# Fitting a helical minibinder to FabZ

How can a small helical protein grip a surface where charged side chains, greasy patches and polar backbone lie side by side? The strands and loops of this site on bacterial 3-hydroxyacyl-[acyl-carrier-protein] dehydratase FabZ pose that problem, since any polar group a binder covers gives up water and needs a new partner.

Target sequence: MSEDTSPLLEADHDTIRKILPHRYPFLMIDKVRDIVPGQSAVGIKNVTVNEPHFQGHFPGHPVMPGVLMIEAMAQTGAVLIGASRGIETELMIYFTTVDKAKFRRPVVPGDVLELHVTVKRAGSRIGKFEGRAMVNGEVAAEAEFSAMVQLPKEPQAEG

Starting 92-residue minibinder: SNKEFKKFLETLKENVDLAQWQIKFVRELYSAARAGEDIVEDFKLLFESFDEEQIDKYMEVLRKAIKEVDPKQKVLRKFLEIQLRVLEEIKQ

Backbone model:
Amino acid sequence: MSEDTSPLLEADHDTIRKILPHRYPFLMIDKVRDIVPGQSAVGIKNVTVNEPHFQGHFPGHPVMPGVLMIEAMAQTGAVLIGASRGIETELMIYFTTVDKAKFRRPVVPGDVLELHVTVKRAGSRIGKFEGRAMVNGEVAAEAEFSAMVQLPKEPQAEG
Amino acid sequence: SNKEFKKFLETLKENVDLAQWQIKFVRELYSAARAGEDIVEDFKLLFESFDEEQIDKYMEVLRKAIKEVDPKQKVLRKFLEIQLRVLEEIKQ
Repeated sequence: MSEDTSPLLEADHDTIRKILPHRYPFLMIDKVRDIVPGQSAVGIKNVTVNEPHFQGHFPGHPVMPGVLMIEAMAQTGAVLIGASRGIETELMIYFTTVDKAKFRRPVVPGDVLELHVTVKRAGSRIGKFEGRAMVNGEVAAEAEFSAMVQLPKEPQAEG
Repeated sequence: SNKEFKKFLETLKENVDLAQWQIKFVRELYSAARAGEDIVEDFKLLFESFDEEQIDKYMEVLRKAIKEVDPKQKVLRKFLEIQLRVLEEIKQ
């Protein structure tokens, strides 16, 4: 059936764990679909009542923190970069900027969050992305962000 | 590791108000440059996070370092010159 040279167009949980170092409770995406190498991807997060941050945000009134939607966009961007470059080791991701962030509706347990991420510009170690978080066709959050992507190997000791 | 590069980083730390991640990233980009990778876009994106004072002071450090670097250190010299060129374009 499939030829073994076909590019990844999606990433399941197992693939995400190979590319991202994030784990429970800070792994914010369940899968990534519609990967267009070097260009765009859609991350999926099922928002559930059992997530630890709902204990504190807010007691009796669970709402997903807006900044965690930005984090989920960045994790989606990292999977996009890893899949696009054939990286099979964990990528450390560090935000350098977050710009033009807008939060347009609350996101709550029961929502399925789509994280639409597009590459605007990319160097070898840093990329700039646009992200839109969507629920049922409505924009919940949007932002531009840049992030440094670093392989998990520590910087080499002085030689 | 390159002692002249370490001196450049120390001079940056002393003279430019940079976050720890910015210094780490410059170190990562030097490693990339030594491996033959194209780093121009990375520096353009890094410098977008800088304010005007950081840019001005960084350029001063670069000009001094370029003047002082051993001409035989071709990779380091080019690494410094790329940064200065990018910053000069930003200032225009």

All structures and binding effects here are model predictions, and experiments might show something different.

Each step alters the working design, the best binder so far. In what follows, residues numbered below 50 belong to the binder, and higher numbers to the target.

## Step 1: D42L

Q: D42, on helix 3, rests against the target's G123–R125 loop, hydrogen bonding to the S124 side chain and the backbone of S124, R125 and I126. Would dropping D42L from the panel mean missing a better binder?

A: No, predicted binding declines sharply, and the model cannot place the variant reliably. Leucine is close to aspartate in size, so the likely problem is that its side chain accepts no hydrogen bonds.

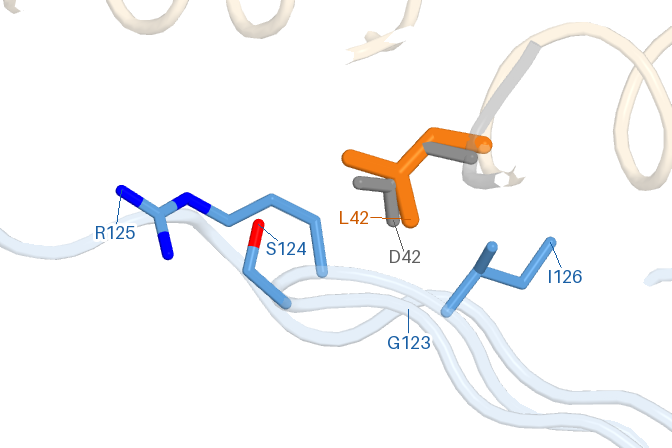
D42L is shown with the old side chain in gray, the new one in orange and target residues G123–I126 in blue. These views use one predicted model apiece and draw its polar contacts as dashes; some don't hold up in repeat predictions, and the text doesn't count them.

## Step 2: D42F

Q: What would you expect D42F, which puts an aromatic ring in place of the same loop-bound aspartate, to do to binding?

A: Probably weaken it greatly, as the model predicts. No dependable bound structure emerges. A larger nonpolar surface apparently cannot replace the hydrogen bonds, and D42 stays.

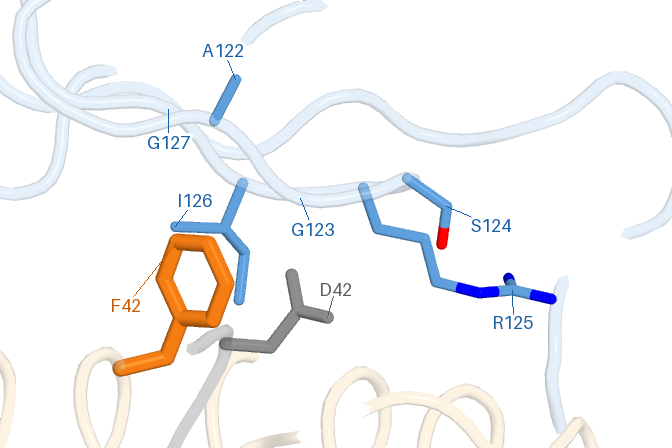
D42F is shown beside target residues A122–G127.

## Step 3: L45I

Q: L45, on helix 3, lies against target R121, I126, G127 and K128. Which binds more strongly, L45I or the working design?

A: Neither; they look equivalent in the prediction, so leucine stays. Isoleucine trades contact with K128 for A122, suggesting that either shape covers these strands adequately.

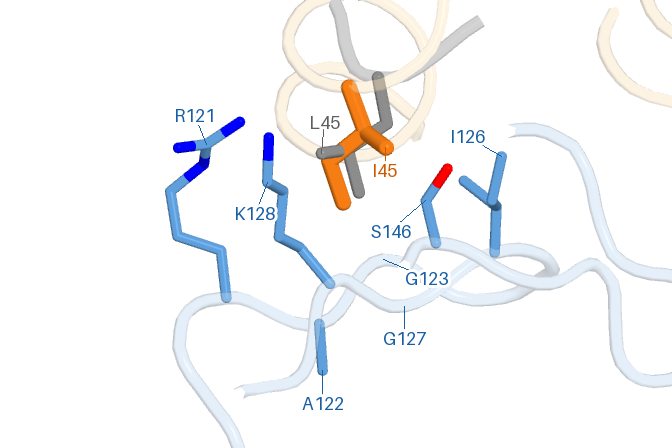
L45I appears with target R121, A122, I126, G127 and K128.

## Step 4: E48D

Q: E48, farther along helix 3, forms salt bridges with target R121 and K128. If I skip E48D, do I miss a better binder?

A: No, skip it; computed binding declines, and the bound arrangement becomes uncertain. Aspartate keeps the charge but is one carbon shorter, so it may struggle to reach both partners.

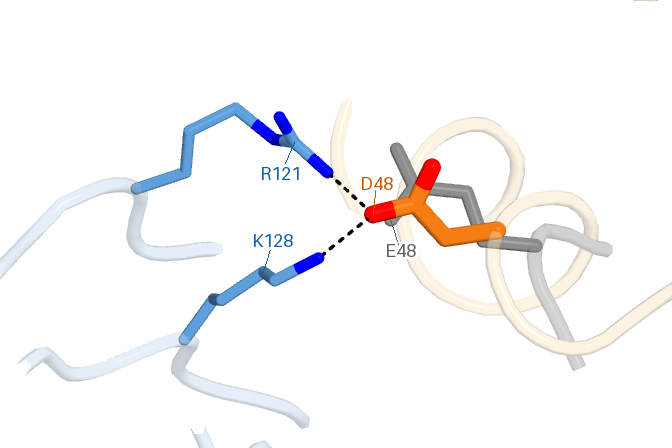
E48D is drawn with target R121 and K128.

## Step 5: A32T, D42R and L45V

Q: A32, on helix 2, grazes target R125, while D42 holds the loop and L45 covers the adjoining strands. What should A32T, D42R and L45V together do to binding?

A: They are predicted to weaken it severely, with no trustworthy placement, and are set aside. Arginine at 42 is a natural suspect, bringing positive charge toward R125, but the three effects cannot be separated.

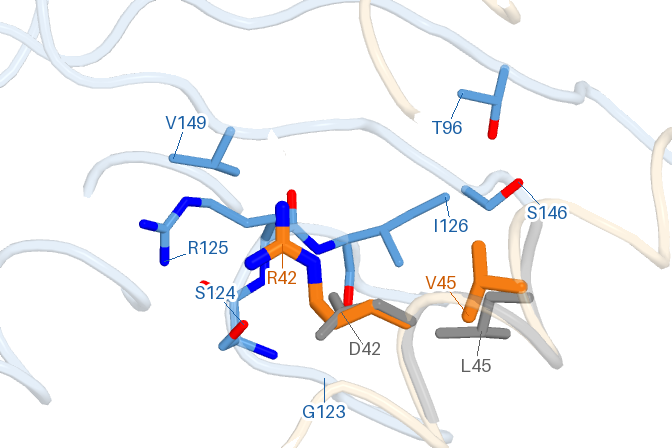
D42R and L45V are overlaid on the earlier design's pose, near target G123–I126 and S146.

## Step 6: E28V

Q: E28, on helix 2, hydrogen bonds to target Q150. How does E28V rank against the working design?

A: The variant is predicted to bind more strongly and becomes the working design. Valine nestles against R125 and M148, while binder K24 gains a hydrogen bond and packing with Y94, and R27 reaches A157. Methionine and the hydrocarbon stem of arginine probably suit a compact nonpolar neighbor.

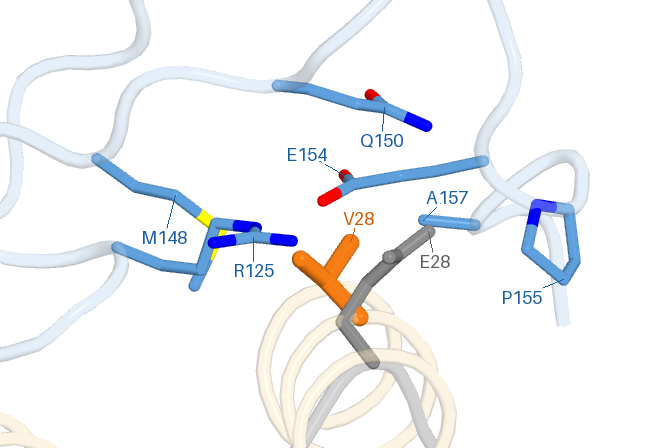
E28V is shown among target R125, M148 and Q150.

## Step 7: F25V, V28L and S31F

Q: Along helix 2, F25 touches target Y94, T96 and M148, V28 touches R125 and M148, and S31 meets P155. Would discarding the combination F25V, V28L and S31F cost me a better binder?

A: No, predicted binding is about the same, so it can go. V25 keeps only M148, L28 meets M148 and Q150, and F31 stays on P155. Elsewhere, E48 loses its bridge to K128. Gains and losses may be cancelling.

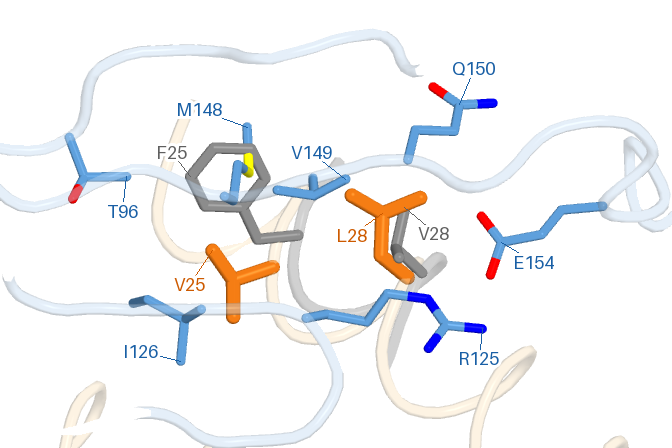
V28L and F25V appear with target T96, R125, M148 and Q150.

## Step 8: E41A

Q: E41, on helix 3, forms a salt bridge with target R121 and leans on A122 and G123. What, if anything, would E41A do to binding?

A: The model expects it to weaken, so E41 stays. Alanine only brushes A122 and G123, and binder K24 stops packing against Y94. Giving up both charge pairing and packing probably explains the decline.

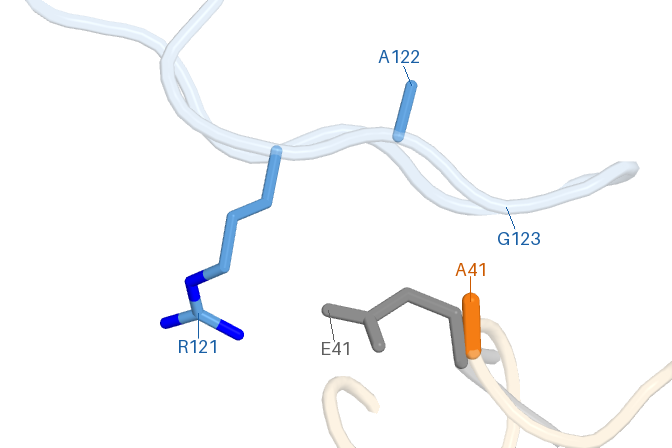
E41A is drawn beside target R121, A122 and G123.

## Step 9: F25L, V28Q and L45W

Q: F25 and V28 share target M148, and L45 spans R121 and I126–K128. Which binds more strongly, the working design or a variant with F25L, V28Q and L45W?

A: The working design does, by prediction. L25 meets I126 and M148, Q28 touches only Q150, and W45 adds a hydrogen bond to S146, while the E48–K128 bridge disappears. Lost nonpolar packing at 28 or crowding at 45 could be responsible.

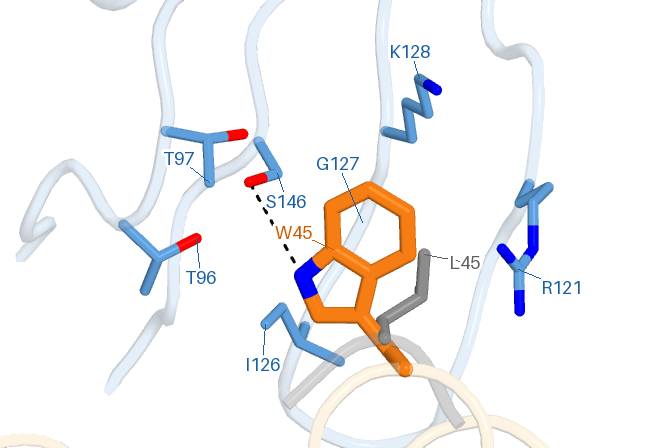
L45W is shown with target R121, I126, K128 and S146.

## Step 10: E41R

Q: E41R reverses the charge that pairs with target R121. Would leaving it out mean overlooking a better binder?

A: No, leave it out; modelled binding falls. The new arginine touches only A122 and, with the salt bridge gone, probably faces repulsion from R121.

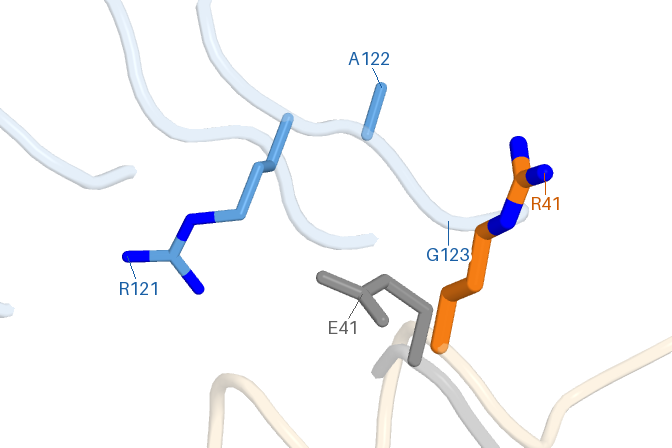
E41R appears next to target R121, A122 and G123.

## Step 11: F25I, E41M and L45V

Q: F25 sits against target Y94, T96 and M148, while E41 and L45 both engage R121. How would you expect binding to respond to F25I, E41M and L45V?

A: Hardly at all in the prediction, so none is kept. I25 meets I126, V45 retains R121 and I126, and M41 lies along R121, A122 and G123. Methionine's packing may stand in for the salt bridge, though the other substitutions could be masking a cost.

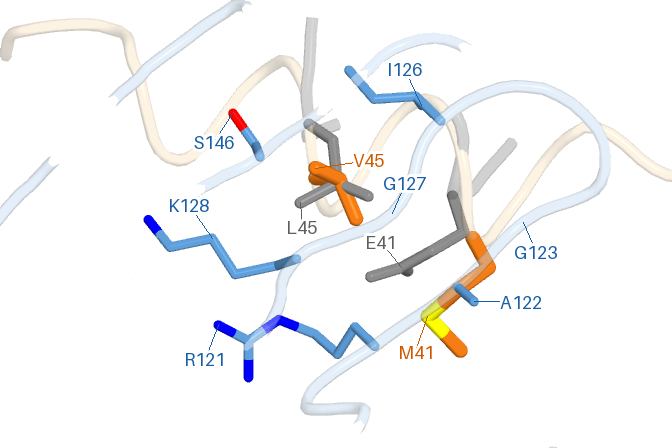
L45V and E41M are drawn with target R121–G123 and I126.

## Step 12: R27K

Q: R27, on helix 2, contacts A157 and E158 in the target's tail. Where does R27K rank against the working design?

A: The two are level in computed binding, and arginine stays. Lysine merely skims A157, which suggests that arginine's contacts with the tail contribute little.

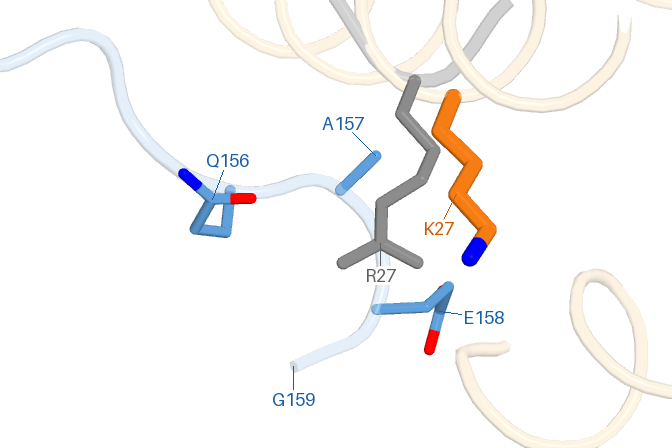
R27K is shown near target residues Q156–G159.

## Step 13: F25A

Q: F25A removes the ring that touches target Y94, T96 and M148. If I drop it from the panel, do I miss a better binder?

A: Yes, keep it; predicted binding is far better, making this the working design. Alanine touches only M148, which binder K24 now reaches too. The contacts alone do not explain so large a gain, but the ring may have kept helix 2 from seating comfortably.

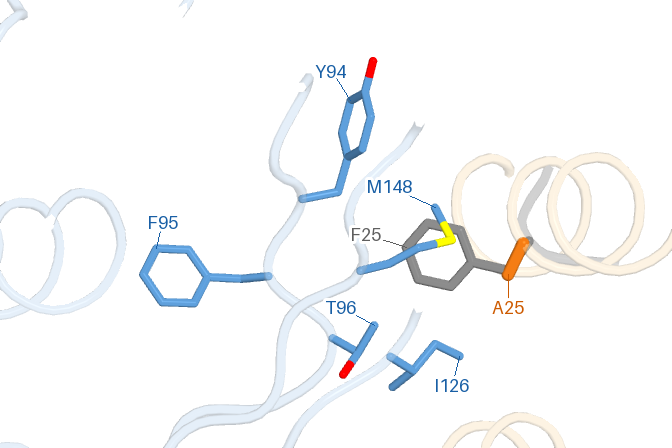
F25A appears with target Y94, F95, T96, I126 and M148.

## Step 14: S31K, E37D and D42Y

Q: S31 grazes target E154, binder loop residue E37 touches S124 and pairs with R125, and D42 grips the S124–I126 backbone. What do you expect from S31K, E37D and D42Y together?

A: Much weaker predicted binding, with no reliable complex, so all are discarded. Losing D42 could be enough, judging from steps 1 and 2, although the other substitutions may contribute.

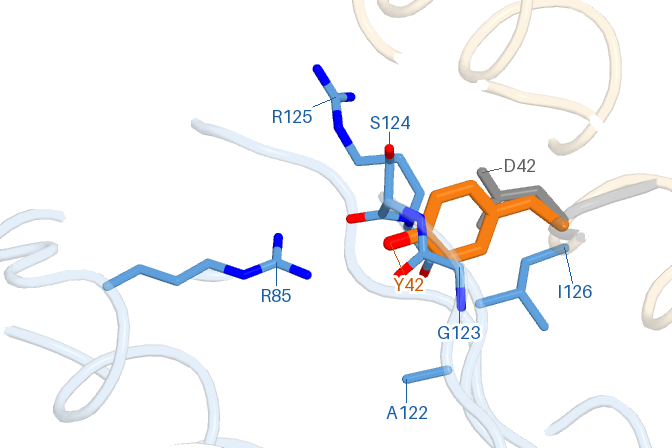
D42Y is overlaid on the earlier design's pose, beside target A122–I126.

## Step 15: A32Q

Q: A32 now sits against target R125. Which holds the target more tightly, A32Q or the working design?

A: The working design, by a wide predicted margin. Glutamine keeps R125 and hydrogen bonds to S124, but packing is lost between V28 and M148, L29 and R125, and E37 and S124. The longer side chain seems to wedge its neighbors away from the target.

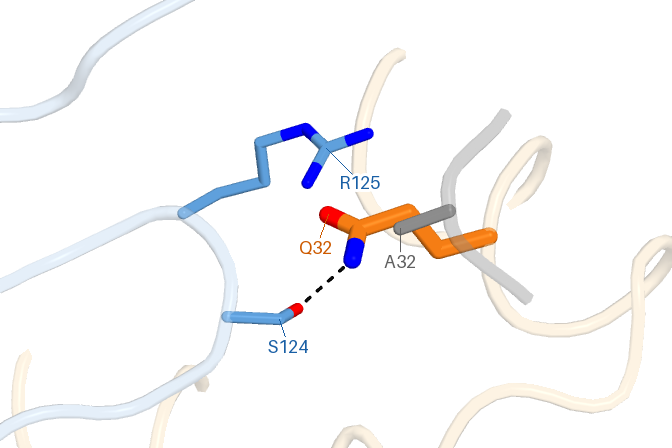
A32Q is drawn with target S124 and R125.

## Step 16: W21N, R27V and L45I

Q: On helix 2, W21 rests on target T96 and R27 now lacks a steady partner, while helix 3's L45 touches R121, I126 and G127. Would passing over W21N, R27V and L45I mean missing a better binder?

A: Yes, the trio is predicted to bind better and joins the working design. N21 hydrogen bonds to the F95 backbone, V27 meets P155 and A157, and I45 adds A122. Both the backbone bond and the added nonpolar packing could help, but no substitution can be credited alone.

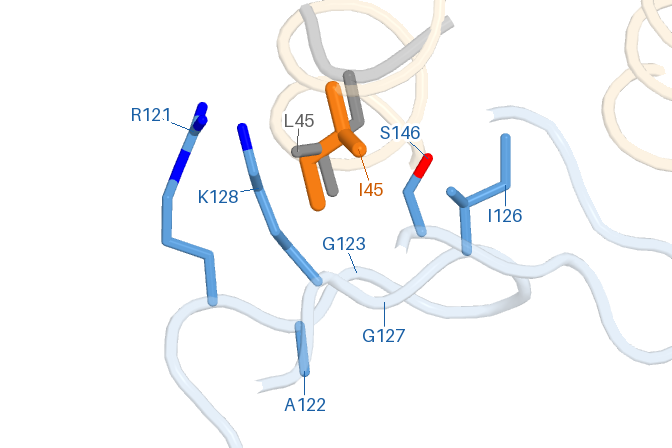
L45I is shown among target R121, A122, I126 and G127.

## Step 17: D42Y

Q: D42 still hydrogen bonds to the target's S124–I126 backbone. What would D42Y do to binding on its own?

A: Weaken it greatly, according to the model, so aspartate stays. Tyrosine touches A122, R125 and I126 and hydrogen bonds to S124, but the backbone bonds vanish, and V28 and L29 lose R125. A hydroxyl on a bulky ring seems a poor replacement for a compact carboxylate.

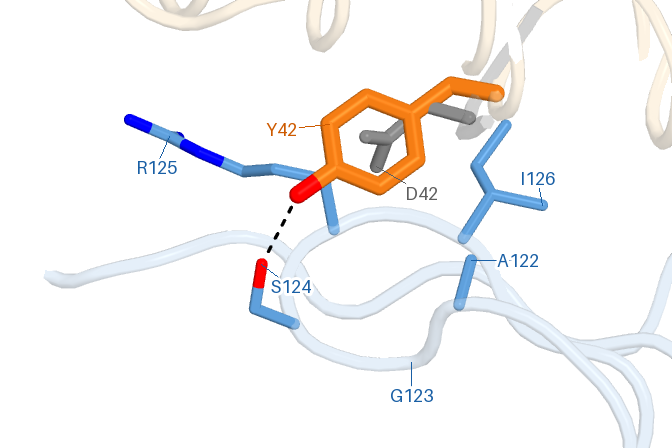
D42Y appears alongside target residues A122–I126.

## Step 18: I45L

Q: I45 covers target R121, A122, I126 and G127. Rank I45L against the working design: which binds more strongly?

A: Neither, in the prediction, and isoleucine remains. Leucine exchanges A122 for K128, mirroring step 3, so the gain in step 16 probably owes more to the other two substitutions.

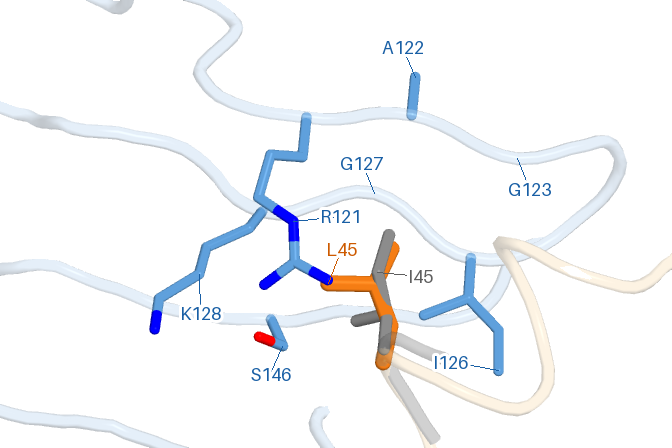
I45L is drawn with target R121, A122, I126, G127 and K128.

## What FabZ wants from a binder

The best design overall comes from step 16. It carries W21N, F25A, R27V, E28V and L45I, and is predicted to bind far better than the start, with a confidently modelled interface.

Final sequence: SNKEFKKFLETLKENVDLAQNQIKAVVVLYSAARAGEDIVEDFKILFESFDEEQIDKYMEVLRKAIKEVDPKQKVLRKFLEIQLRVLEEIKQ

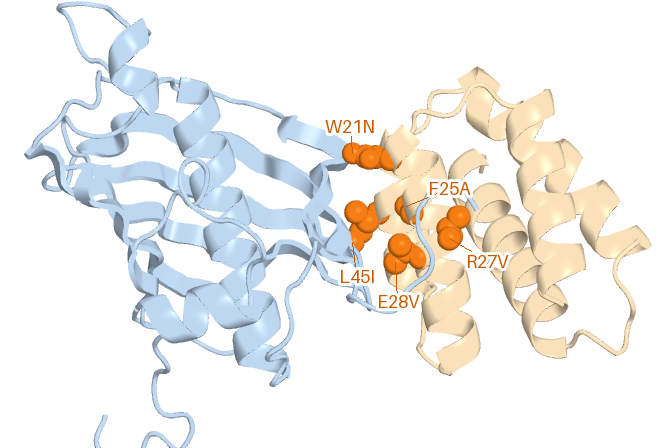
The final complex shows the target in pale blue and the binder in pale orange, with side chains that differ from the start as orange spheres.

Above all, the predictions favor aspartate at binder position 42, hydrogen bonded to the target's S124–I126 backbone. Around it, glutamates pair with the target's positive charges: E37 with R125, E41 with R121, and E48 with R121 and K128. Leucine and isoleucine serve equally well at 45.

On helix 2, the predictions favor compact side chains: alanine at 25 and 32 and valine at 28, against target M148 and R125. N21 and V27 are favored as part of a combination, reaching the F95 backbone and the target's tail.

They argue against nonpolar or bulky residues at 42, alanine or arginine at 41, a shorter acid at 48, and glutamine at 32. In these models, a new hydrogen bond is a poor bargain when it displaces the packing around it.